# Fitting a nanobody to a bacterial nucleotidyl transferase domain

How does a binder grip a surface where aromatic rings lie among glutamates and lysines? Burying the rings pays, but stripping water from the neighbouring charges has a cost. That is the problem at this mostly helical site on a bacterial polymerase nucleotidyl transferase domain-containing protein.

Target: MTANDYKIARELKEMLASQTNLLDFRVFGSRARGDADTESDMDVFVEVESLTPEVKEKIHETTWAVGFKNFMVISPLIVSRFELEQTALRSSSIIRSITREGVTV

Starting nanobody: QVQLQESGGGLVQAGGSLRLSCAASGRTDGIVAMGWFRQAPGKEREFVATVIYLSGLTVYADFVKGRFTLSRDNAKNMVYLQMNSLKPEDTAVYYCGALVREEDGDLLVPYAYWGQGTQVTVSS

The predicted pose of the binder on its target:
């Protein structure tokens, strides 16, 4: 990840932590691997304790606003602790990829 | 589907104040954020300030250092930028931007709309 990517991701993490019960936050995809260009989206993994429609909307709006501020498209993958512990999502290829390649900030 | 109209720019002496206004019209129910950006001649457009509608949070660029205040009138879909202690370095075209949640098939995606800009000139 570039220093600018790290700064943007950390800003987003801090804002989400102030507004939600954030359990985990990681950058994944091309920016985490270091094979992104300047036009690439930033993919972020957002795990919260409880996920309601209101919390999901707040995460989307905050994430999009940080992207807006920084001229970057930021795309959140939002999950709850329940989904990761109690469903097949834990075994999905995307979650395995995030576990392997995801960068904490 | 969203139109933005800025006003309030002009010429002011260093140390002075201006208040910019931006009115949003059209399909405004999808607005998730509004803010101000600026572009000085020969430079790239840069972020100044934004408000996130759902949370009410405001975010400022570091160079603002408390000199500018962004406020919002929800009933009128207006945002304002109060600019105090203006410096010659603040000379730029100021653009209002709105981030709007729009549908693309089954997806909700963010889309940015821009005003035409208003000139702010700060003389020394």
């Amino acid at each position: 990840m570039t220093a600018n990517d790290y700064k943007i991701a950390r800003e987003l993490k801090e804002m989400l932590a102030s507004q939600t019960n954030l359990l985990d936050f990681r950058v994944f995809g091309s920016r985490a691997r270091g094979d992104a260009d300047t036009e690439s989206d930033m993919d972020v993994f957002v795990e919260v304790e409880s996920l309601t429609p209101e919390v999901k909307e707040k995460i989307h709006e905050t994430t999009w606003a940080v992207g807006f501020k920084n001229f970057m498209v930021i795309s959140p993958l939002i999950v709850s602790r329940f989904e990761l512990e109690q469903t097949a999502l834990r075994s999905s290829s995307i979650i395995r990829s995030i576990t392997r390649e995801g960068v904490t900030v | 589907q969203v139109q933005l109209q800025e006003s309030g720019g002009g010429l002011v002496q260093a140390g002075g104040s201006l208040r910019l206004s931006c009115a949003a019209s059209g399909r405004t129910d999808g607005i998730v954020a509004m803010g101000w950006f600026r572009q000085a001649p020969g430079k790239e457009r840069e972020f100044v300030a934004t408000v996130i509608y759902l949370s009410g949070l405001t975010v400022y660029a570091d160079f603002v250092k408390g000199r500018f205040t962004l406020s919002r009138d929800n009933a009128k879909n207006m945002v304002y930028l109060q600019m105090n202690s203006l410096k010659p370095e603040d000379t730029a075209v100021y653009y209002c931007g709105a981030l709007v949640r729009e549908e693309d098939g089954d997806l909700l995606v963010p889309y940015a709309y821009w005003g035409q800009g208003t000139q702010v000139t700060v003389s020394s």

Every structure and outcome here is computed, and none is measured. Numbering runs sequentially along each chain, without an antibody scheme. Mutations are always in the nanobody, and each candidate is compared with the parent sequence, the best design so far.

## The loops around the target's aromatic rings

Problem: Val32 rests on target Glu61, Val59 on Lys69, and Ala98 grazes Phe68. What do Val32Phe, Val59Ile and Ala98Trp do?

Solution: They bring a large predicted loss. No reliable binding pose emerges, perhaps because the added bulk cannot fit.

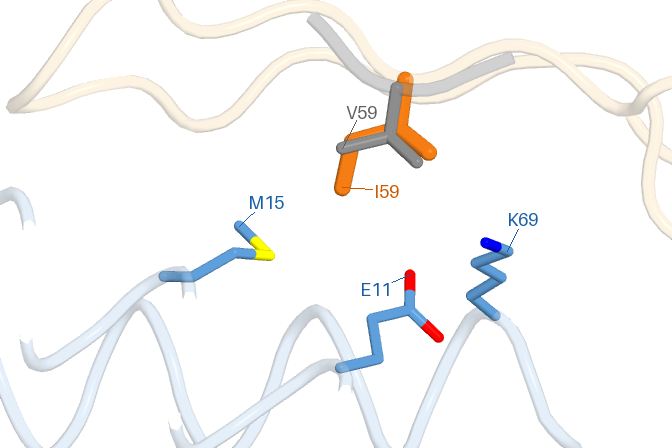
Val59Ile near target Glu11, Met15 and Lys69, with the old side chain gray, the new one orange and target residues blue. In every panel, a dashed line is a polar contact in that particular model; the text goes by what most predictions agree on, which may be fewer bonds.

Problem: Leu99 lies against target Trp64 and Phe68, and Pro110 against Trp64. How do Leu99Ile and Pro110Met fare?

Solution: The predicted effect is strongly negative, and the pose becomes uncertain. Both stay hydrophobic, so shape may matter here.

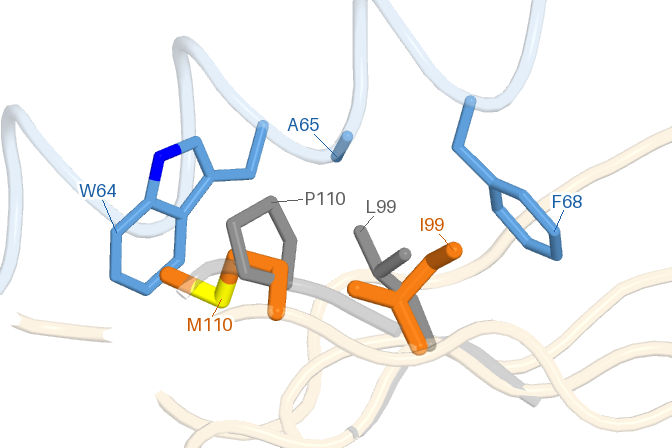
Leu99Ile and Pro110Met, laid onto the earlier pose, by target Trp64 and Phe68.

Problem: Ala33 meets target Phe68, which Gly97 only brushes. What follows from Ala33Lys and Gly97Glu?

Solution: This candidate is predicted to weaken binding sharply and has no dependable pose. Burying charges beside the ring is probably costly.

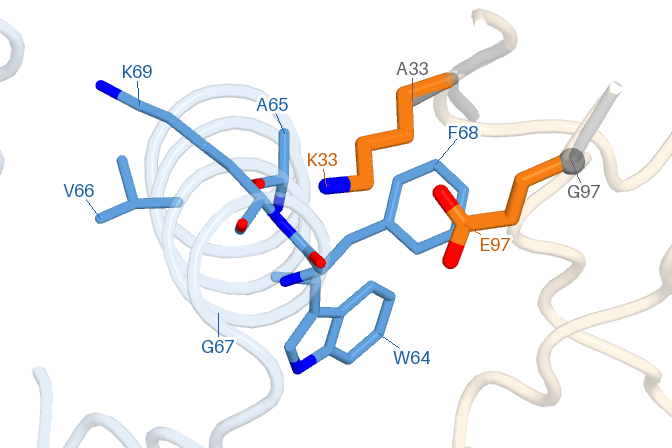
Ala33Lys and Gly97Glu, laid onto the earlier pose, around target Ala65 and Phe68.

Problem: With Ala98 skimming target Phe68 and Leu99 against Trp64 and Phe68, what about Ala98Leu and Leu99Met?

Solution: The result is a predicted loss. Both new residues keep the same partners, so the contacts do not explain it.

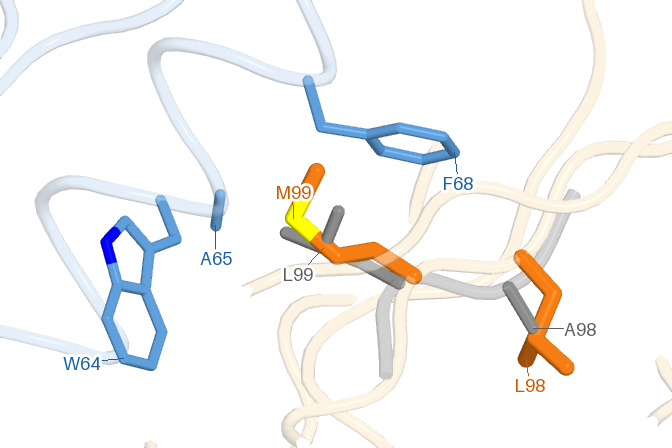
Ala98Leu and Leu99Met beside target Trp64 and Phe68.

Problem: Val32 touches target Glu61, and Ala98 sits at the edge of Phe68. How do Val32Lys and Ala98Val compare?

Solution: The predicted loss is large, with no trustworthy pose. Lysine could in principle pair with glutamate, but either replacement may crowd the loops.

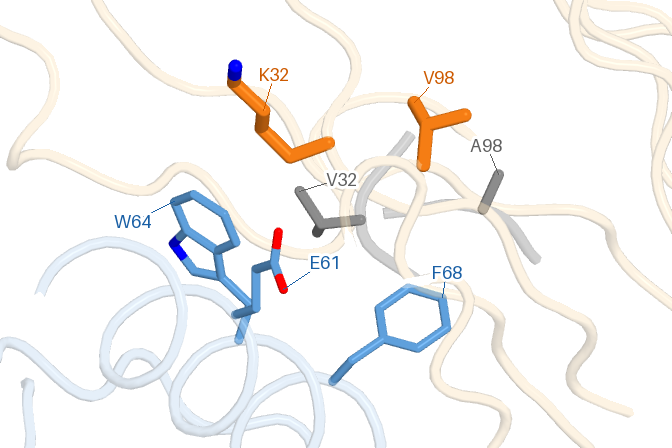
Val32Lys and Ala98Val near target Glu61, Trp64 and Phe68.

Problem: Ala33 contacts target Phe68, while Tyr53 has no steady partner. What happens with Ala33Val and Tyr53His?

Solution: A predicted gain makes this the parent sequence. Val33 reaches target Ala65 as well as Phe68, and His53 brushes Glu61. Valine plausibly fills a small gap, though either mutation could be responsible.

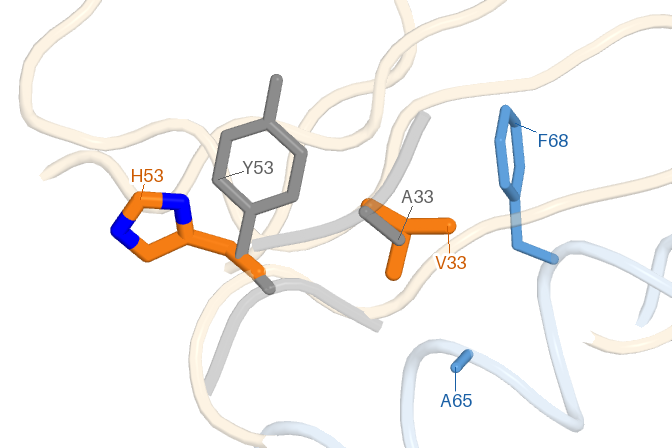
Ala33Val and Tyr53His, with target Ala65 and Phe68.

## CDR2 and the charged end of the helix

Problem: Leu54 lies across target Glu57, Lys58 and Glu61, its backbone hydrogen-bonded to Glu61. Gly97 grazes Phe68 and Pro110 meets Trp64. What do Leu54Ile, Gly97Leu and Pro110Ala change?

Solution: The predicted effect is neutral, so the parent sequence stays. Ile54 adds target Glu54, Leu97 settles on Phe68 and Ala110 keeps Trp64. Val33 loses Phe68, perhaps offsetting the new contacts.

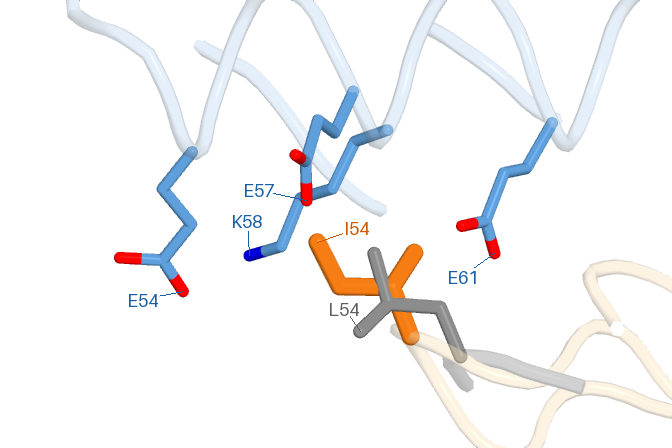
Leu54Ile among target Glu54, Glu57, Lys58 and Glu61.

Problem: Val33 covers target Ala65 and Phe68, while Leu57 skims Met15 and Ala98 skims Phe68. What of Val33Ile, Leu57Lys and Ala98Val?

Solution: They are predicted to weaken binding. Ile33 reaches target Trp64 and Lys57 brushes Gln19, but Leu54 loses Lys58 and its hydrogen bond, and Val59 leaves Lys69. Extra bulk may displace CDR2.

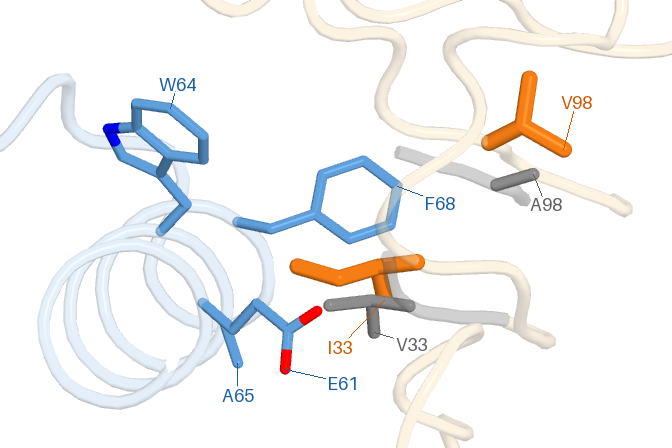
Val33Ile and Ala98Val near target Trp64, Ala65 and Phe68.

Problem: Leu54 spans target Glu57, Lys58 and Glu61, Ser55 grazes Gln19, and Asp106 has no stable contact. How do Leu54Ile, Ser55Thr and Asp106Asn fare?

Solution: The predicted effect is positive, and all three carry forward. Ile54 keeps leucine's contacts, Thr55 meets target Lys58 and Ile52 gains Thr62, though Val59 leaves Lys69. Asn106 stays unengaged. CDR2 may sit more snugly, but no single mutation can take the credit.

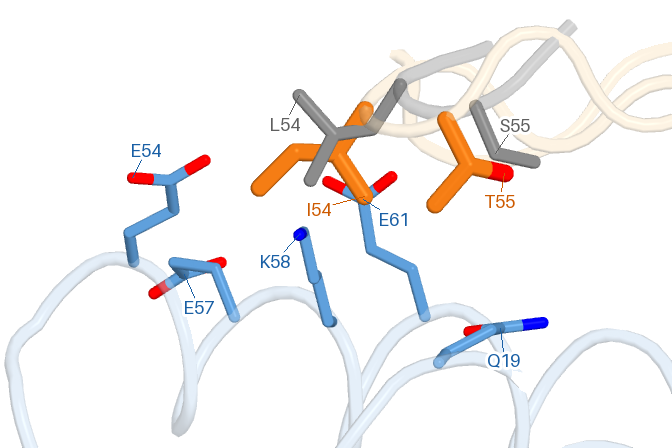
Leu54Ile and Ser55Thr near target Glu57, Lys58 and Glu61.

Problem: His53 brushes target Glu61, and Ile54 covers Glu57, Lys58 and Glu61. What comes of His53Ser and Ile54Leu?

Solution: The candidate shows a predicted loss. Its contacts are essentially unchanged and offer no explanation.

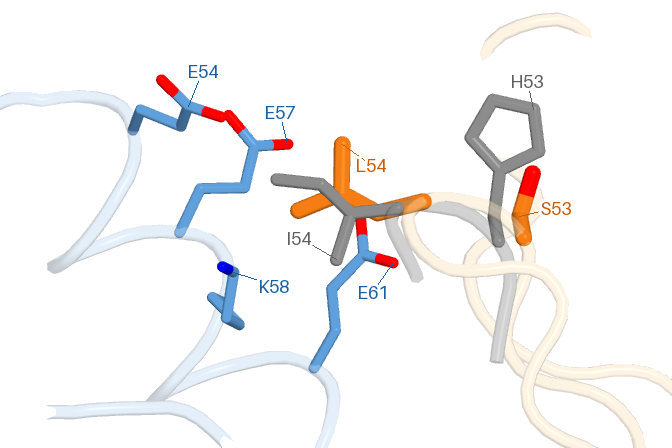
His53Ser and Ile54Leu by target Glu57, Lys58 and Glu61.

Problem: Ile54 rests on target Glu57, Lys58 and Glu61, and Pro110 on Trp64. What about Ile54Lys and Pro110Gly?

Solution: Binding is predicted to weaken greatly. Lys54 forms salt bridges with both glutamates, but the backbone hydrogen bond goes, Ile52 and Thr55 lose contacts, and Gly110 scarcely reaches Trp64. Exposed charge pairs may not repay the lost packing.

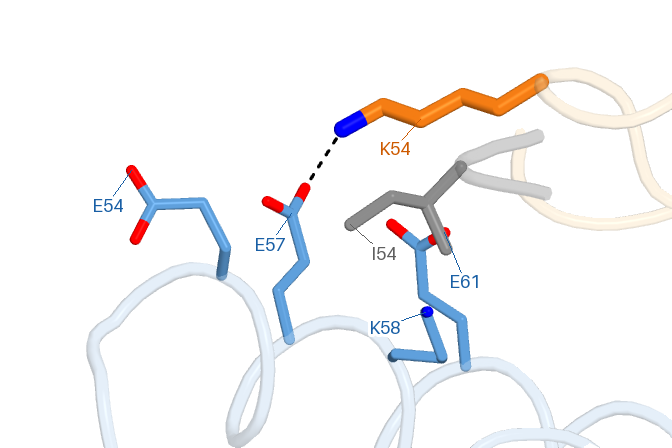
Ile54Lys among target Glu57, Lys58 and Glu61.

## The margins of the interface

Problem: Leu107 has no lasting target contact, and Ala112 skims target Phe68. What do Leu107Ser and Ala112Ile do?

Solution: They give a large predicted loss. Ile112 and Thr50 now press on Phe68, while Ser107 stays unengaged, so the contacts leave the cause unclear.

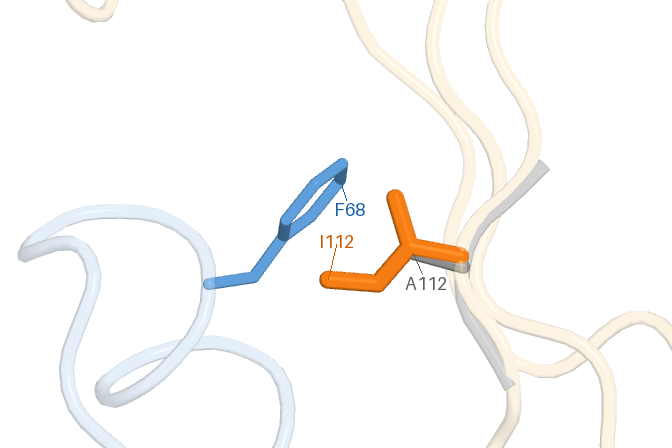
Ala112Ile beside target Phe68.

Problem: Val32 now touches target Glu61 and Trp64, Ala98 grazes Phe68, and Leu107 is free. How do Val32Ile, Ala98Gln and Leu107Ile compare?

Solution: The predicted effect is heavily negative. The mutated positions keep their contacts, but Ile52 leaves target Glu61 and Thr62, and Ile54 leaves Glu57. New framework contacts at Lys69 and Phe71 suggest a tilt away from CDR2.

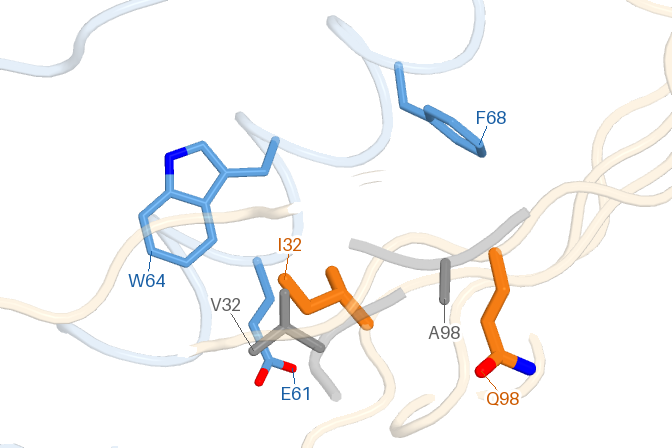
Val32Ile and Ala98Gln near target Glu61, Trp64 and Phe68.

Problem: Leu57 brushes target Gln19, and Thr58 has no steady partner. What follows from Leu57Ile and Thr58Ile?

Solution: The pair is predicted to strengthen binding and joins the parent sequence. Ile57 nestles against Gln19, Ile58 stays unengaged, and Arg101 loses its salt bridge to target Glu57. Better edge packing or a steadier strand could explain the gain.

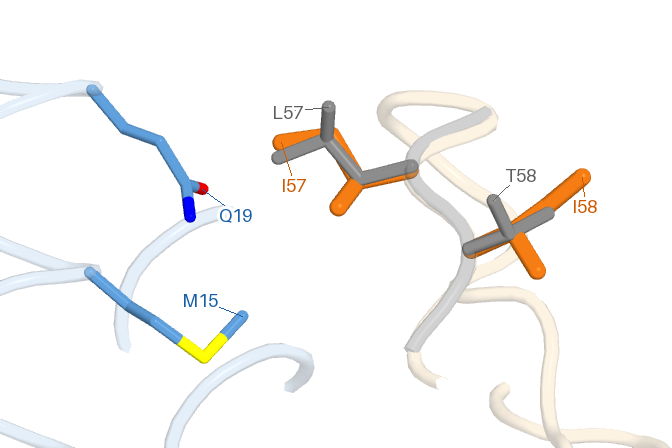
Leu57Ile and Thr58Ile near target Met15 and Gln19.

## CDR2 and CDR3 along the helix face

Problem: Ile54 spans target Glu57, Lys58 and Glu61, while Arg101 lies on Trp64. What happens with Ile54Gln and Arg101Val?

Solution: A large predicted loss follows. Gln54 keeps the hydrogen bond but loses Lys58, and although Val101 still meets Trp64, Val32 no longer does. Val59 also leaves target Met15, suggesting a broadly looser fit.

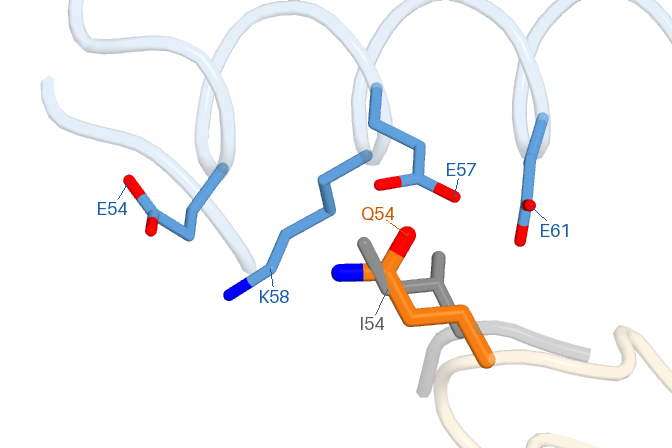
Ile54Gln near target Glu57, Lys58 and Glu61.

Problem: Arg101 and Pro110 both contact target Trp64. What about Arg101Lys and Pro110Thr?

Solution: Predicted binding is about unchanged, and the parent sequence stays. Both replacements still touch Trp64, joined by Leu108, so the ring apparently accepts varied neighbours.

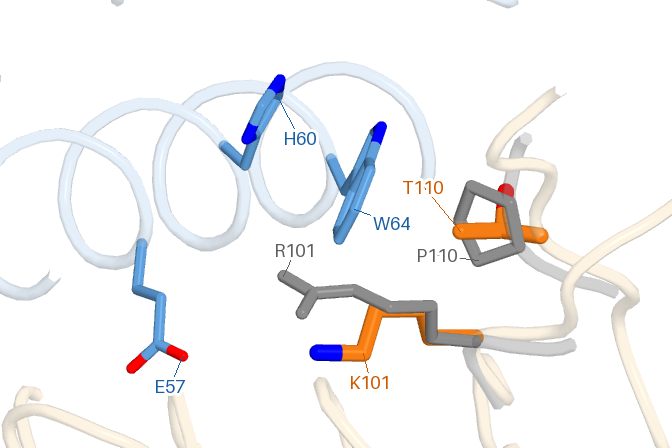
Arg101Lys and Pro110Thr near target Glu57, His60 and Trp64.

Problem: Leu99 sits against target Trp64 and Phe68, and Val109 grazes Val73. How do Leu99Ser and Val109Thr fare?

Solution: The predicted effect is strongly negative. Ser99 keeps Phe68 but loses Trp64, and Thr109 has no steady contact. Serine probably leaves a gap between the rings.

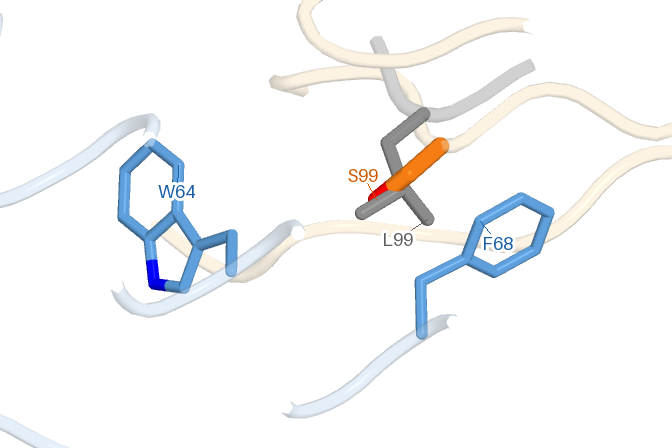
Leu99Ser beside target Trp64 and Phe68.

Problem: Val59 now rests on target Met15, and Ala112 skims Phe68. What do Val59Asn and Ala112Ile do?

Solution: They are predicted to weaken binding greatly. Ile112 presses on Phe68, Asn59 only brushes Met15 and Lys69, and Ile52 and Ile54 lose contacts. Either mutation may unseat CDR2.

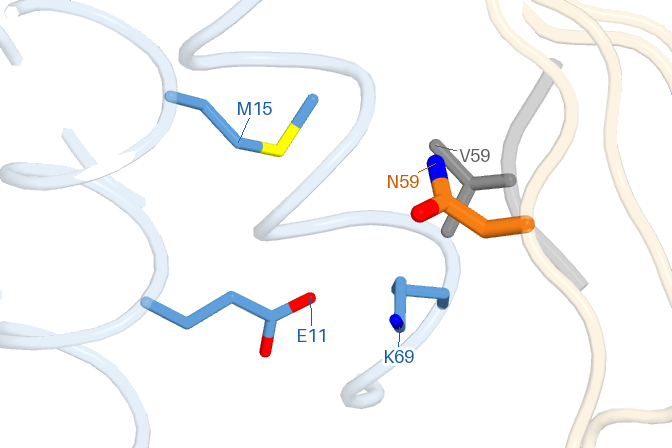
Val59Asn near target Glu11, Met15 and Lys69.

## What this target wants

The best design carries Ala33Val, Tyr53His, Leu54Ile, Ser55Thr, Leu57Ile, Thr58Ile and Asp106Asn. It has a confidently modelled interface and a large predicted gain over the start.

Final nanobody: QVQLQESGGGLVQAGGSLRLSCAASGRTDGIVVMGWFRQAPGKEREFVATVIHITGIIVYADFVKGRFTLSRDNAKNMVYLQMNSLKPEDTAVYYCGALVREEDGNLLVPYAYWGQGTQVTVSS

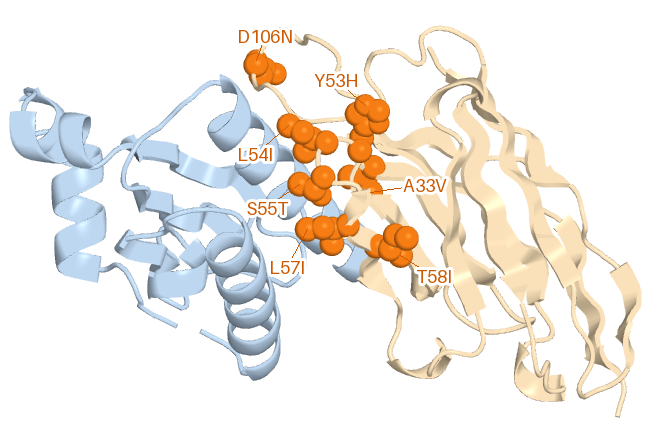
The final complex, with the target pale blue, the binder pale orange and side chains that differ from the start as orange spheres.

The predictions favor close hydrophobic cover for target Trp64 and Phe68: leucine at binder position 99, valines at 32 and 33, and support from framework Phe37 and Trp114. Phe47 meets target Lys69. Arg101 and Pro110 also flank Trp64, where lysine and threonine are tolerated together.

In CDR2, they favor branched, uncharged side chains even against polar target residues: Ile52 on Glu61, Thr62 and Ala65, Ile54 across Glu57, Lys58 and Glu61, Thr55 on Lys58, Ile57 on Gln19 and Val59 on Met15. The backbones of His53 and Ile54 hydrogen-bond to target Glu61.

They disfavor enlarging Val32, Ala98 or Ala112, replacing Leu99, and putting lysine or glutamine at 54, although these changes always come with other mutations. Extra salt bridges or more contact with target Phe68 do not ensure a predicted gain, especially when CDR2 loses its grip.